# Side-chain substitutions in a minibinder for a GST C-terminal domain-containing protein

The target was a GST C-terminal domain-containing protein from Amorphochlora amoebiformis.

Target sequence: MYRGPMDASLRADQLKSVKSYLDFLEHLLSDPKAPGADTPAADGPFCAGSKPSLGDLVAYPTFVFIDYMLPKKFGWKDVFETRPGLARWWDAMNHWEPASRVGDEVTEALISWDNDGRWERVGIEEQVKTSTNLQWSFD

Starting binder: MKKFTKKEQELLDFIKDVVDGGGDPDEDKTKKFKKLVGVSDDEIVLFQPLLVFLKPFHDVLGDDDDLEKILEAIVELIEEFIEENN

Folding the sequences together gives this model.
């Protein structure tokens, strides 16, 4: 039997780390003087400038996952609403046809898994429902 | 389920090697990846830390089985990237 779900307290605590990661990426995308910003946000919407690079390709499918899971399962607000650099990045990626096509495939999988009760079976929905003393959403 | 070509499987092997090995990939696979994609060592250095965070990130948001779909999506994007830059 594959192991059971992550401990509720640990998952909730690690969701705080997800917020920190989003804030860090927003800082990098929005501030031309940010550490490691050899290509400031003013040069383009992508991580390395005006064109997609490997970093964008790695991050994009995970952000499709983030955009689905955080609001629907953990009650987060739209992560892009307060993060204009990420919002610009997300819009640019979604207007690049290969990315939008792959993103649609990932989203279709997420919807199919949700309809099949996957998140109930892995215990995420029960953890959020019953561990009301834990914080599950971070703005 | 998409069946990968030999080249696509090589890309997937590199990505899995980085993810499973905590960011310390096999040197031979790294050379093949750089040649296949057309990227420099500097580009790999920035790419590798993002890959290392994939598994813990998806463990929090979902399930271990979800990571495979994400890795396949990354391979598809890399293929499109190669096609546009070649």
């Amino acid at each position: 039997m594959y192991r059971g779900p992550m401990d509720a307290s640990l998952r909730a605590d690690q969701l705080k780390s997800v917020k920190s990661y989003l804030d860090f990426l927003e800082h990098l995308l929005s501030d031309p003087k940010a550490p490691g910003a050899d290509t400031p946000a003013a040069d383009g919407p992508f991580c390395a400038g005006s064109k997609p690079s490997l970093g964008d390709l790695v991050a994009y499918p995970t952000f499709v996952f983030i955009d689905y899971m955080l609001p629907k399962k953990f009650g987060w607000k739209d992560v892009f609403e307060t993060r204009p650099g990420l919002a610009r990045w997300w819009d640019a990626m979604n207007h690049w046809e290969p990315a939008s096509r792959v993103g649609d495939e990932v989203t279709e999988a997420l919807i199919s898994w949700d309809n099949d009760g996957r998140w109930e079976r892995v215990g995420i929905e029960e953890q959020v429902k019953t561990s009301t003393n834990l914080q599950w959403s971070f703005d | 389920m998409k069946k990968f070509t030999k080249k696509e499987q090589e890309l997937l092997d590199f990505i899995k090697d980085v993810v499973d090995g905590g960011g310390d990939p096999d040197e031979d696979k790294t050379k093949k990846f750089k040649k296949l994609v057309g990227v420099s060592d500097d580009e790999i250095v920035l790419f590798q830390p993002l890959l290392v965070f994939l598994k813990p990130f998806h463990d929090v948001l979902g399930d271990d089985d979800d990571l495979e779909k994400i890795l396949e999506a990354i391979v598809e994007l890399i293929e499109e990237f190669i096609e546009e830059n070649n």

Every reported effect rests on a computed assessment of a predicted interface, so neither structures nor outcomes were measured.

## Step 1: Asp63 to Ser, Phe81 to Trp

These substitutions left predicted affinity essentially unchanged and were not kept. In a binder loop, Ser63 replaced the salt bridge to target Arg118 with a hydrogen bond. On helix 4, Trp81 still lay against target Leu57, and it also reached Trp96 and hydrogen-bonded to the Pro52 backbone. A loss and a gain may have cancelled.

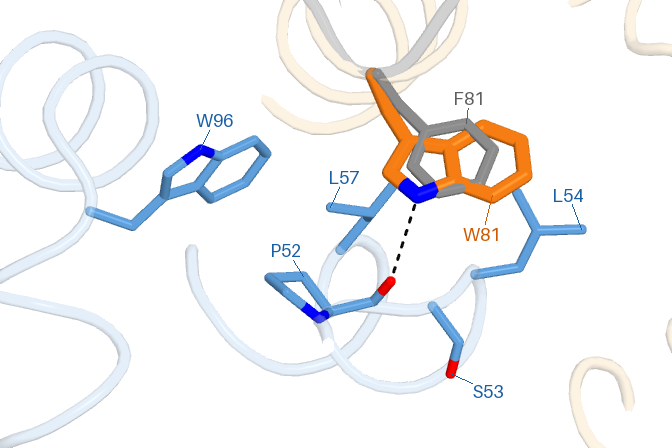
Phe81 to Trp, with the old side chain gray, the new one orange, and target residues including Pro52, Leu57 and Trp96 blue. Only one of the repeated predictions is pictured each time, with dashes for its possible hydrogen bonds; the text goes by what most predictions agree on, which may be fewer bonds.

## Step 2: Leu61 to Val, Leu77 to Lys

This pair was predicted to impair binding severely and was discarded. No reliable bound arrangement emerged. Binder Leu61, on helix 3, had touched target Phe65 and Leu70, while Leu77, on helix 4, had nestled among target Leu57, Tyr60, Pro61, Ala99 and Val102. Burying a charge in that hydrophobic site was probably costly, although the shorter valine may have contributed.

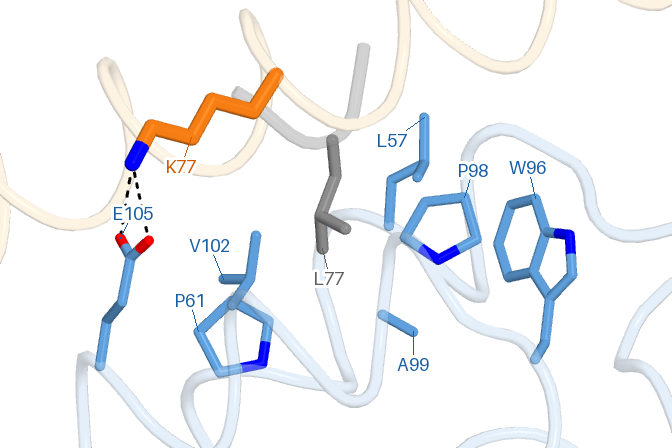
Leu77 to Lys among target Leu57, Pro61, Ala99 and Val102.

## Step 3: Phe47 to Lys, Phe57 to Tyr

Predicted affinity was lower with these helix 3 substitutions, and both were dropped. Binder Lys47 left the phenylalanine's hydrophobic partners, target Leu54 and Val58, for Gly36. Binder Tyr57 kept target Thr62 and gained Phe65 but lost Val18, Tyr21 and Ile66. Both positions became more polar beside largely nonpolar surfaces, a plausible reason for the decline.

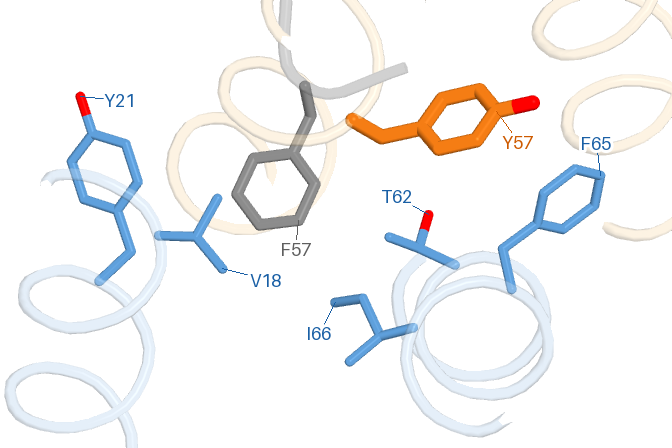
Phe57 to Tyr near target Val18, Tyr21, Thr62, Phe65 and Ile66.

## Step 4: Phe33 to Arg, Glu84 to Asn

This variant was expected to be a weaker binder and was set aside. On helix 2, Phe33 had rested against target Leu54, whereas arginine found no lasting partner. Near the binder's C-terminus, Asn84 lost the hydrogen bond to target Trp96 and only grazed Pro98. Either loss could have mattered.

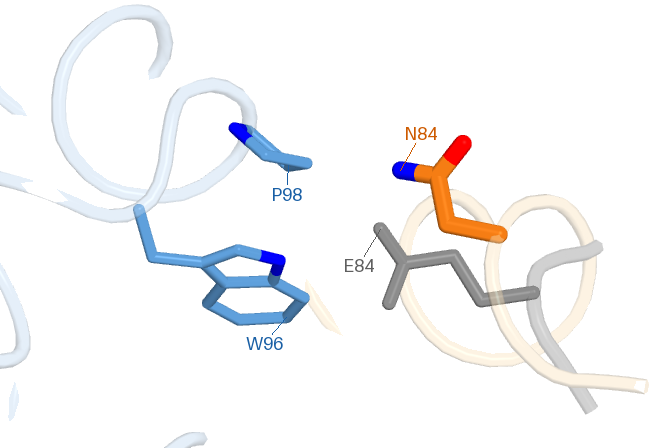
Glu84 to Asn beside target Trp96 and Pro98.

## Step 5: Val60 to Thr, Glu84 to Arg

Predicted binding held steady, so the starting sequence remained the working design. On helix 3, Thr60, similar in shape to valine, preserved the backbone hydrogen bond to target Arg11 and the contacts with Gln14 and Leu15. Binder Arg84 exchanged target Trp96 for a salt bridge with Glu97, suggesting that this position could use different partners.

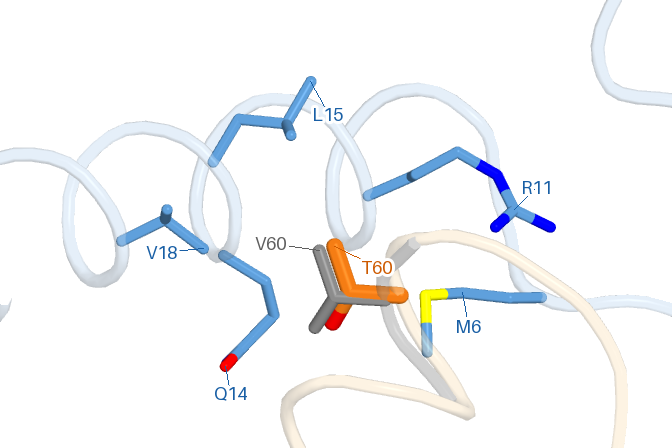
Val60 to Thr near target Arg11, Gln14 and Leu15.

## Step 6: Asp63 to Pro, Asp66 to Pro

The two prolines were predicted to leave the complex about as stable and were not adopted. Both aspartates had formed salt bridges with target Arg118. Binder Pro63 now only brushed target Met1, while Pro66, early in helix 4, lay against target Trp113, Arg118 and Trp119. The binder shifted and made new contacts along helix 3, which may have compensated for the lost charge pairs.

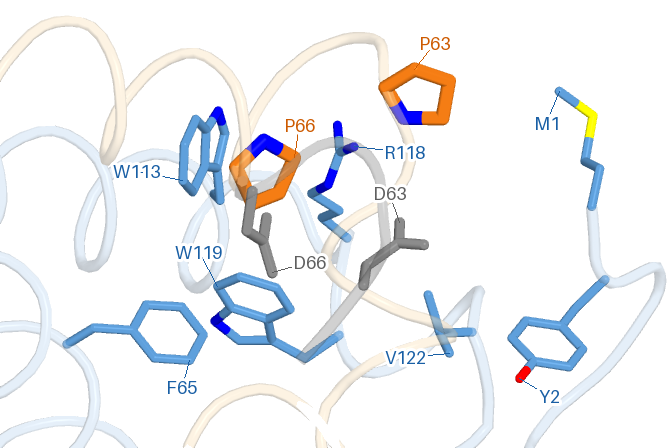
Asp63 to Pro and Asp66 to Pro near target Trp113, Arg118 and Trp119.

## Step 7: Lys69 to Phe, Phe81 to Trp

Together these were expected to enhance affinity, and both entered the working design. On helix 4, Phe69 kept the lysine's contacts with target Ala109 and Trp113 and added Val106, placing an uncharged ring on a hydrophobic patch. Binder Trp81 again reached target Trp96 and the Pro52 backbone. Its appearance in the neutral step 1 hinted at a role for Phe69, but neither substitution was tested alone.

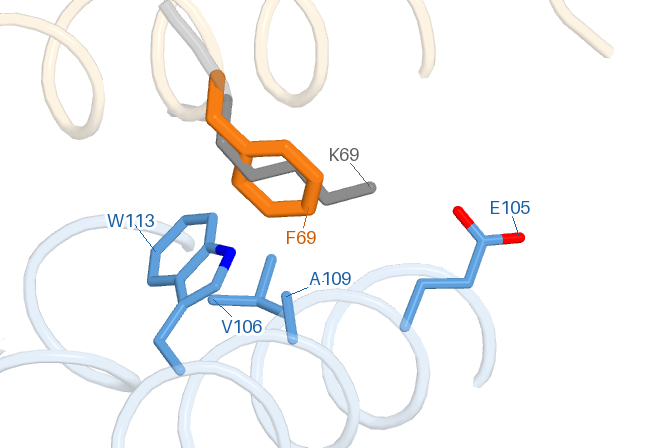
Lys69 to Phe against target Val106, Ala109 and Trp113.

## Step 8: Pro56 to Ile, Ile74 to Val

This pair was predicted to improve binding and was carried forward. Binder Pro56 had no consistent partner, whereas isoleucine reached target Tyr21 and may also have suited helix 3 better. On helix 4, the smaller Val74 retained target Val58 and Pro61. Elsewhere, binder Glu43 gained a backbone-to-backbone hydrogen bond with target Leu54, so the benefit may have extended beyond the substituted sites.

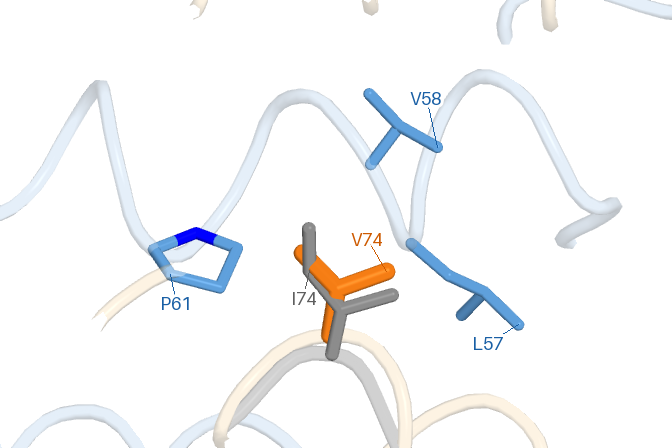
Ile74 to Val beside target Val58 and Pro61.

## Step 9: Leu50 to Ala, Glu84 to Asp

Predicted affinity was about the same, and the working design stood. On helix 3, Ala50 lost target Leu25 but still touched Gly55, Val58 and Ala59, so leucine's bulk appeared dispensable. Binder Asp84, though shorter than glutamate, kept the hydrogen bond to target Trp96.

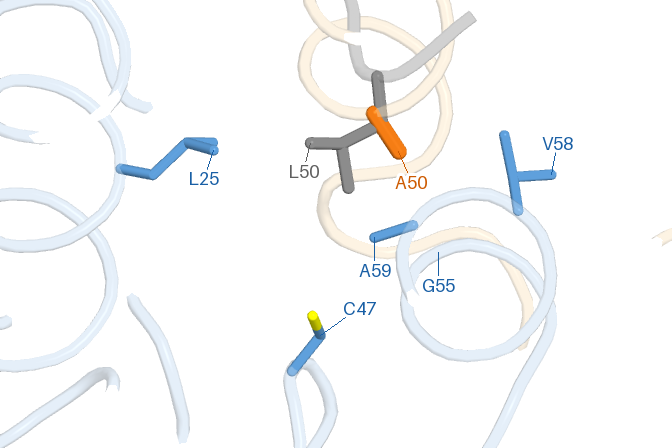
Leu50 to Ala near target Leu25, Gly55, Val58 and Ala59.

## Step 10: Phe33 to Tyr, Glu43 to Lys, Leu50 to Phe

The combination was predicted to destabilize the complex and was not retained. Binder Tyr33 still touched target Leu54, but the loop residue Lys43 lost the backbone hydrogen bond to it. Binder Phe50 reached target Cys47 and Phe63 while losing Gly55 and Val58. The ring may have been too large to sit there without disturbing the neighbouring loop.

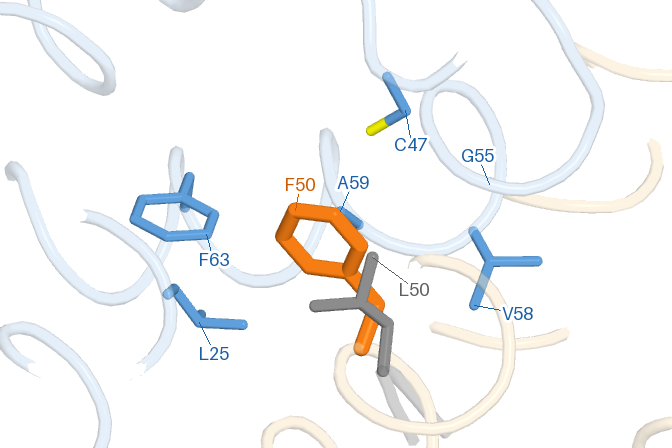
Leu50 to Phe among target Leu25, Cys47, Ala59 and Phe63.

## Step 11: Val37 to Pro, Asp65 to Glu

These substitutions were expected to reduce affinity and were dropped. On helix 4, the longer Glu65 formed a salt bridge with target Arg118, which aspartate had only grazed. Binder Pro37 lost valine's marginal contact with target Leu54, and binder Glu43 and Ile44 also lost their interactions with it. Proline may have distorted helix 2 and the following loop.

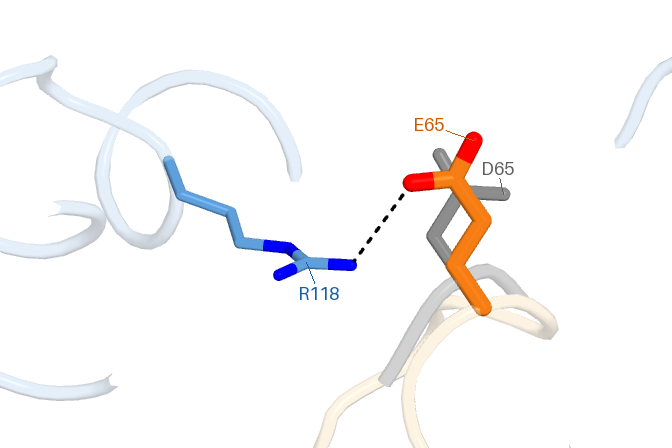
Asp65 to Glu beside target Arg118.

## Step 12: Phe33 to Glu, Phe53 to Met, Glu80 to Ser

Predicted affinity was far lower, and none of these was kept. Binder Glu33 lost target Leu54. On helix 3, Met53 retained target Tyr21 and Phe63 but traded Val18 and Ile66 for Leu22 and Leu25. On helix 4, Ser80 reduced the salt bridge with target Arg101 to a hydrogen bond. Removing two rings from hydrophobic sites probably hurt, though the three effects could not be separated.

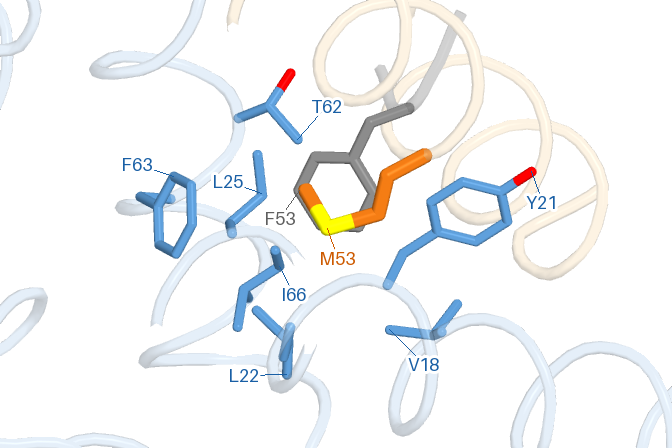
Phe53 to Met among target Val18, Tyr21, Leu25, Phe63 and Ile66.

## Step 13: Leu51 to Trp, Phe57 to Ile

The resulting design was expected to be a weaker binder and was set aside. On helix 3, Trp51 touched only target Val58, as leucine had, while Ile57 kept most of the ring's partners but lost target Leu70. The binder loop's backbone hydrogen bond to target Leu54 also disappeared. The modest changes at the substituted sites did not clearly explain the decline.

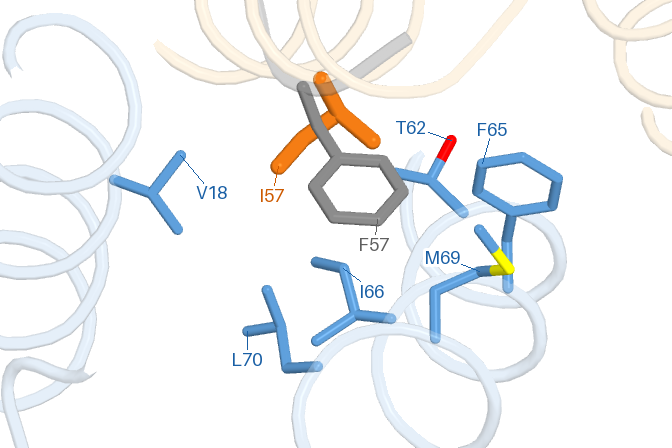
Phe57 to Ile near target Thr62, Phe65, Ile66 and Leu70.

## Step 14: Val45 to Arg, Phe47 to Tyr, Leu50 to Ser

This trio was predicted to stabilize the complex greatly and became part of the working design. In the loop before helix 3, Val45 had touched only target Ala48, whereas Arg45 hydrogen-bonded to the target backbone at Leu28, Asp31 and Cys47. Arginine's long reach and multiple donors suit such a cluster of carbonyls.

Binder Tyr47 kept target Leu54 but lost Val58. Binder Ser50 gave up target Leu25, stayed against Val58 and Ala59, and hydrogen-bonded to the Gly55 backbone. The new hydrogen bonds plausibly drove the gain, although no single substitution could be credited.

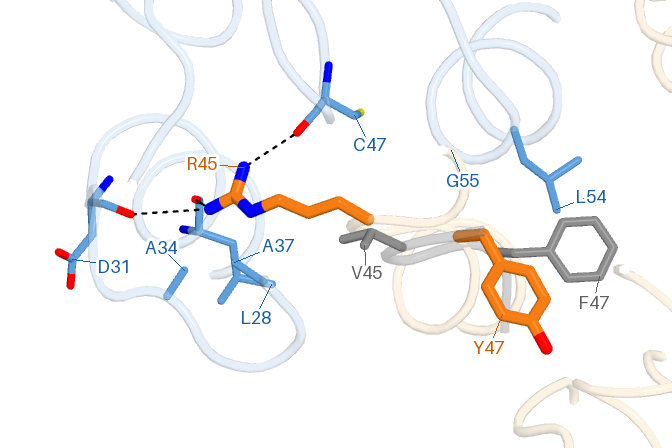
Val45 to Arg and Phe47 to Tyr near target Leu28, Asp31, Cys47 and Leu54.

## Step 15: Phe57 to Met, Ala73 to Gly

These were expected to reduce affinity sharply and were discarded. Binder Met57 kept target Thr62 and Ile66 and gained Val18, but lost Phe65 and Met69. On helix 4, Ala73 had fitted against target Pro61, which glycine scarcely reached. Both substitutions probably loosened the packing, and glycine may also have weakened the helix.

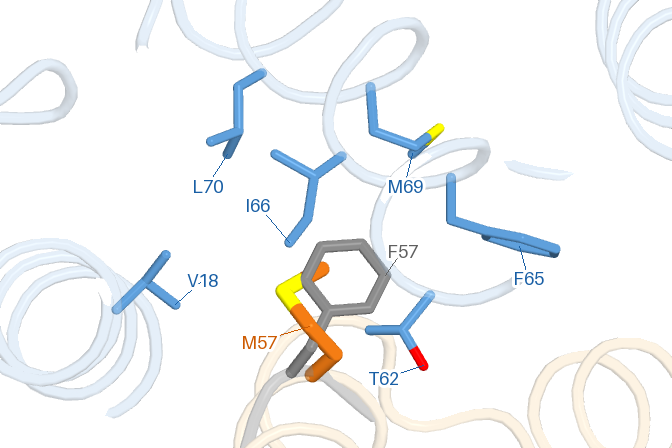
Phe57 to Met near target Val18, Thr62, Phe65, Ile66 and Met69.

## Step 16: Pro49 to Lys, Asp65 to Glu, Ile70 to Met

This set was predicted to impair binding greatly, leaving the working design unchanged. Early in helix 3, Pro49 had rested on target Tyr21 and Leu28, while lysine made only a backbone hydrogen bond to Tyr21. Binder Glu65 again paired with target Arg118, and binder Met70 added target Thr62 to its Phe65 contact. However, binder Glu43 and Arg45 lost hydrogen bonds, suggesting that the proline had helped position their loop.

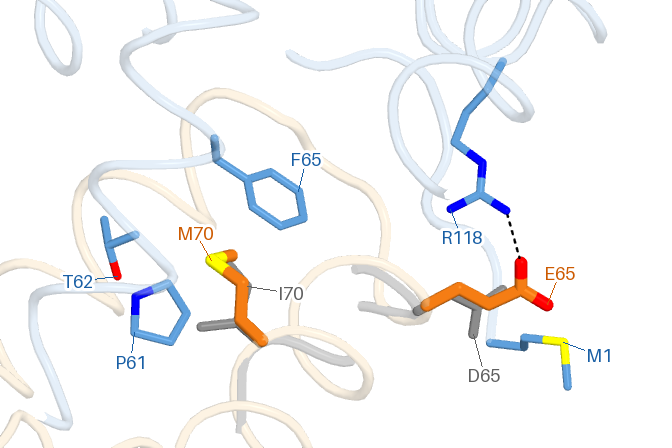
Ile70 to Met and Asp65 to Glu with target Thr62, Phe65 and Arg118.

## Step 17: Phe69 to Met, Ala73 to Gly

Predicted affinity was lower for this helix 4 pair, which was not adopted. Binder Met69 retained target Phe65, Ala109 and Trp113 but lost Val106, the contact gained in step 7. Binder Gly73 again hardly reached target Pro61. Thinner packing at both sites was a likely cause.

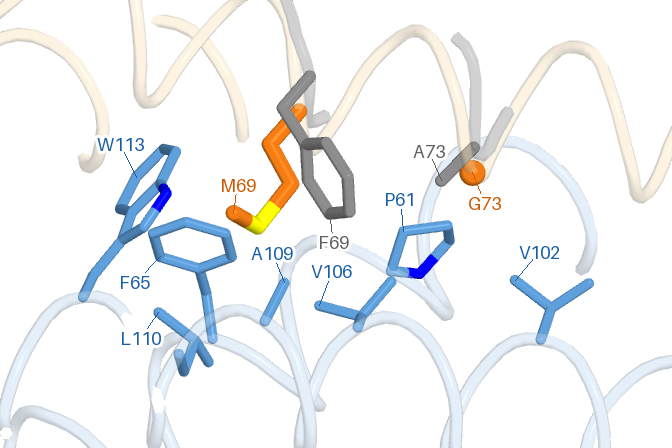
Phe69 to Met and Ala73 to Gly near target Pro61, Val106 and Trp113.

## Step 18: Phe57 to Met, Ile70 to Met

This variant was expected to be a much weaker binder and was dropped. Binder Met57 touched only target Thr62, losing Phe65, Ile66 and Met69, while binder Met70 kept target Phe65 and added Pro61. Together with step 15, this suggested that flexible methionine replaced the ring poorly, although Met70 had also appeared in the large decline of step 16.

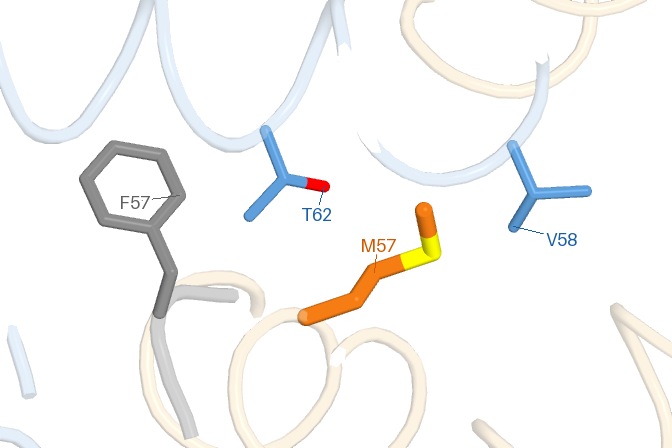
Phe57 to Met near target Val58 and Thr62, with the old binder laid onto the new pose.

## The final design

The working design from step 14 was the best overall, with a confidently modelled interface and much higher predicted affinity than the start. It carried Val45 to Arg, Phe47 to Tyr, Leu50 to Ser, Pro56 to Ile, Lys69 to Phe, Ile74 to Val and Phe81 to Trp.

Final binder: MKKFTKKEQELLDFIKDVVDGGGDPDEDKTKKFKKLVGVSDDEIRLYQPSLVFLKIFHDVLGDDDDLEFILEAVVELIEEWIEENN

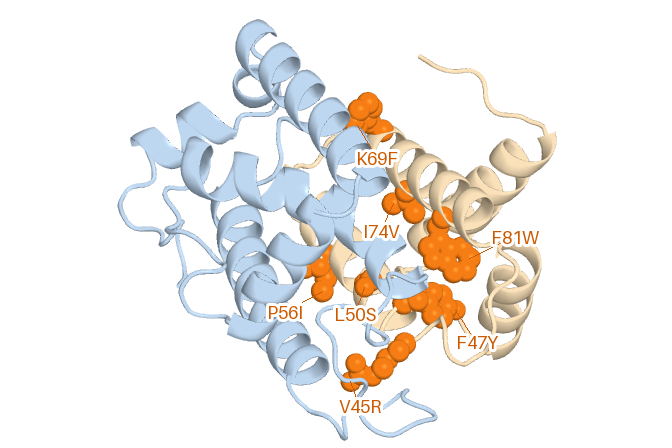
The final complex, with the target pale blue, the binder pale orange, and side chains that differ from the start as orange spheres.

## What this target wants from a binder

The predictions favored broad hydrophobic contact from two helices, with the caveat that substitutions were always tested in groups. On helix 3, binder Phe53 and Phe57 covered the target surface around Tyr21, Thr62, Phe65 and Ile66, and Ile56 extended that contact. On helix 4, the favored residues were Phe69 against target Val106 and Trp113, Ala73 against target Pro61, Leu77 between target Leu57 and Val102, and Trp81 beside target Trp96.

The predictions also favored hydrogen bonds to the target backbone, from a long donor at binder position 45 and a small one at position 50, with Pro49 retained between them. Binder positions 63, 66 and 84 appeared tolerant, and an extra salt bridge from position 65 did not rescue either variant carrying it.

Predicted binding suffered in variants that put charge at binder positions 33, 47, 49 or 77, a ring at 50, proline at 37, methionine at 70 or glycine at 73, and in every variant that replaced the phenylalanine at 53, 57 or 69.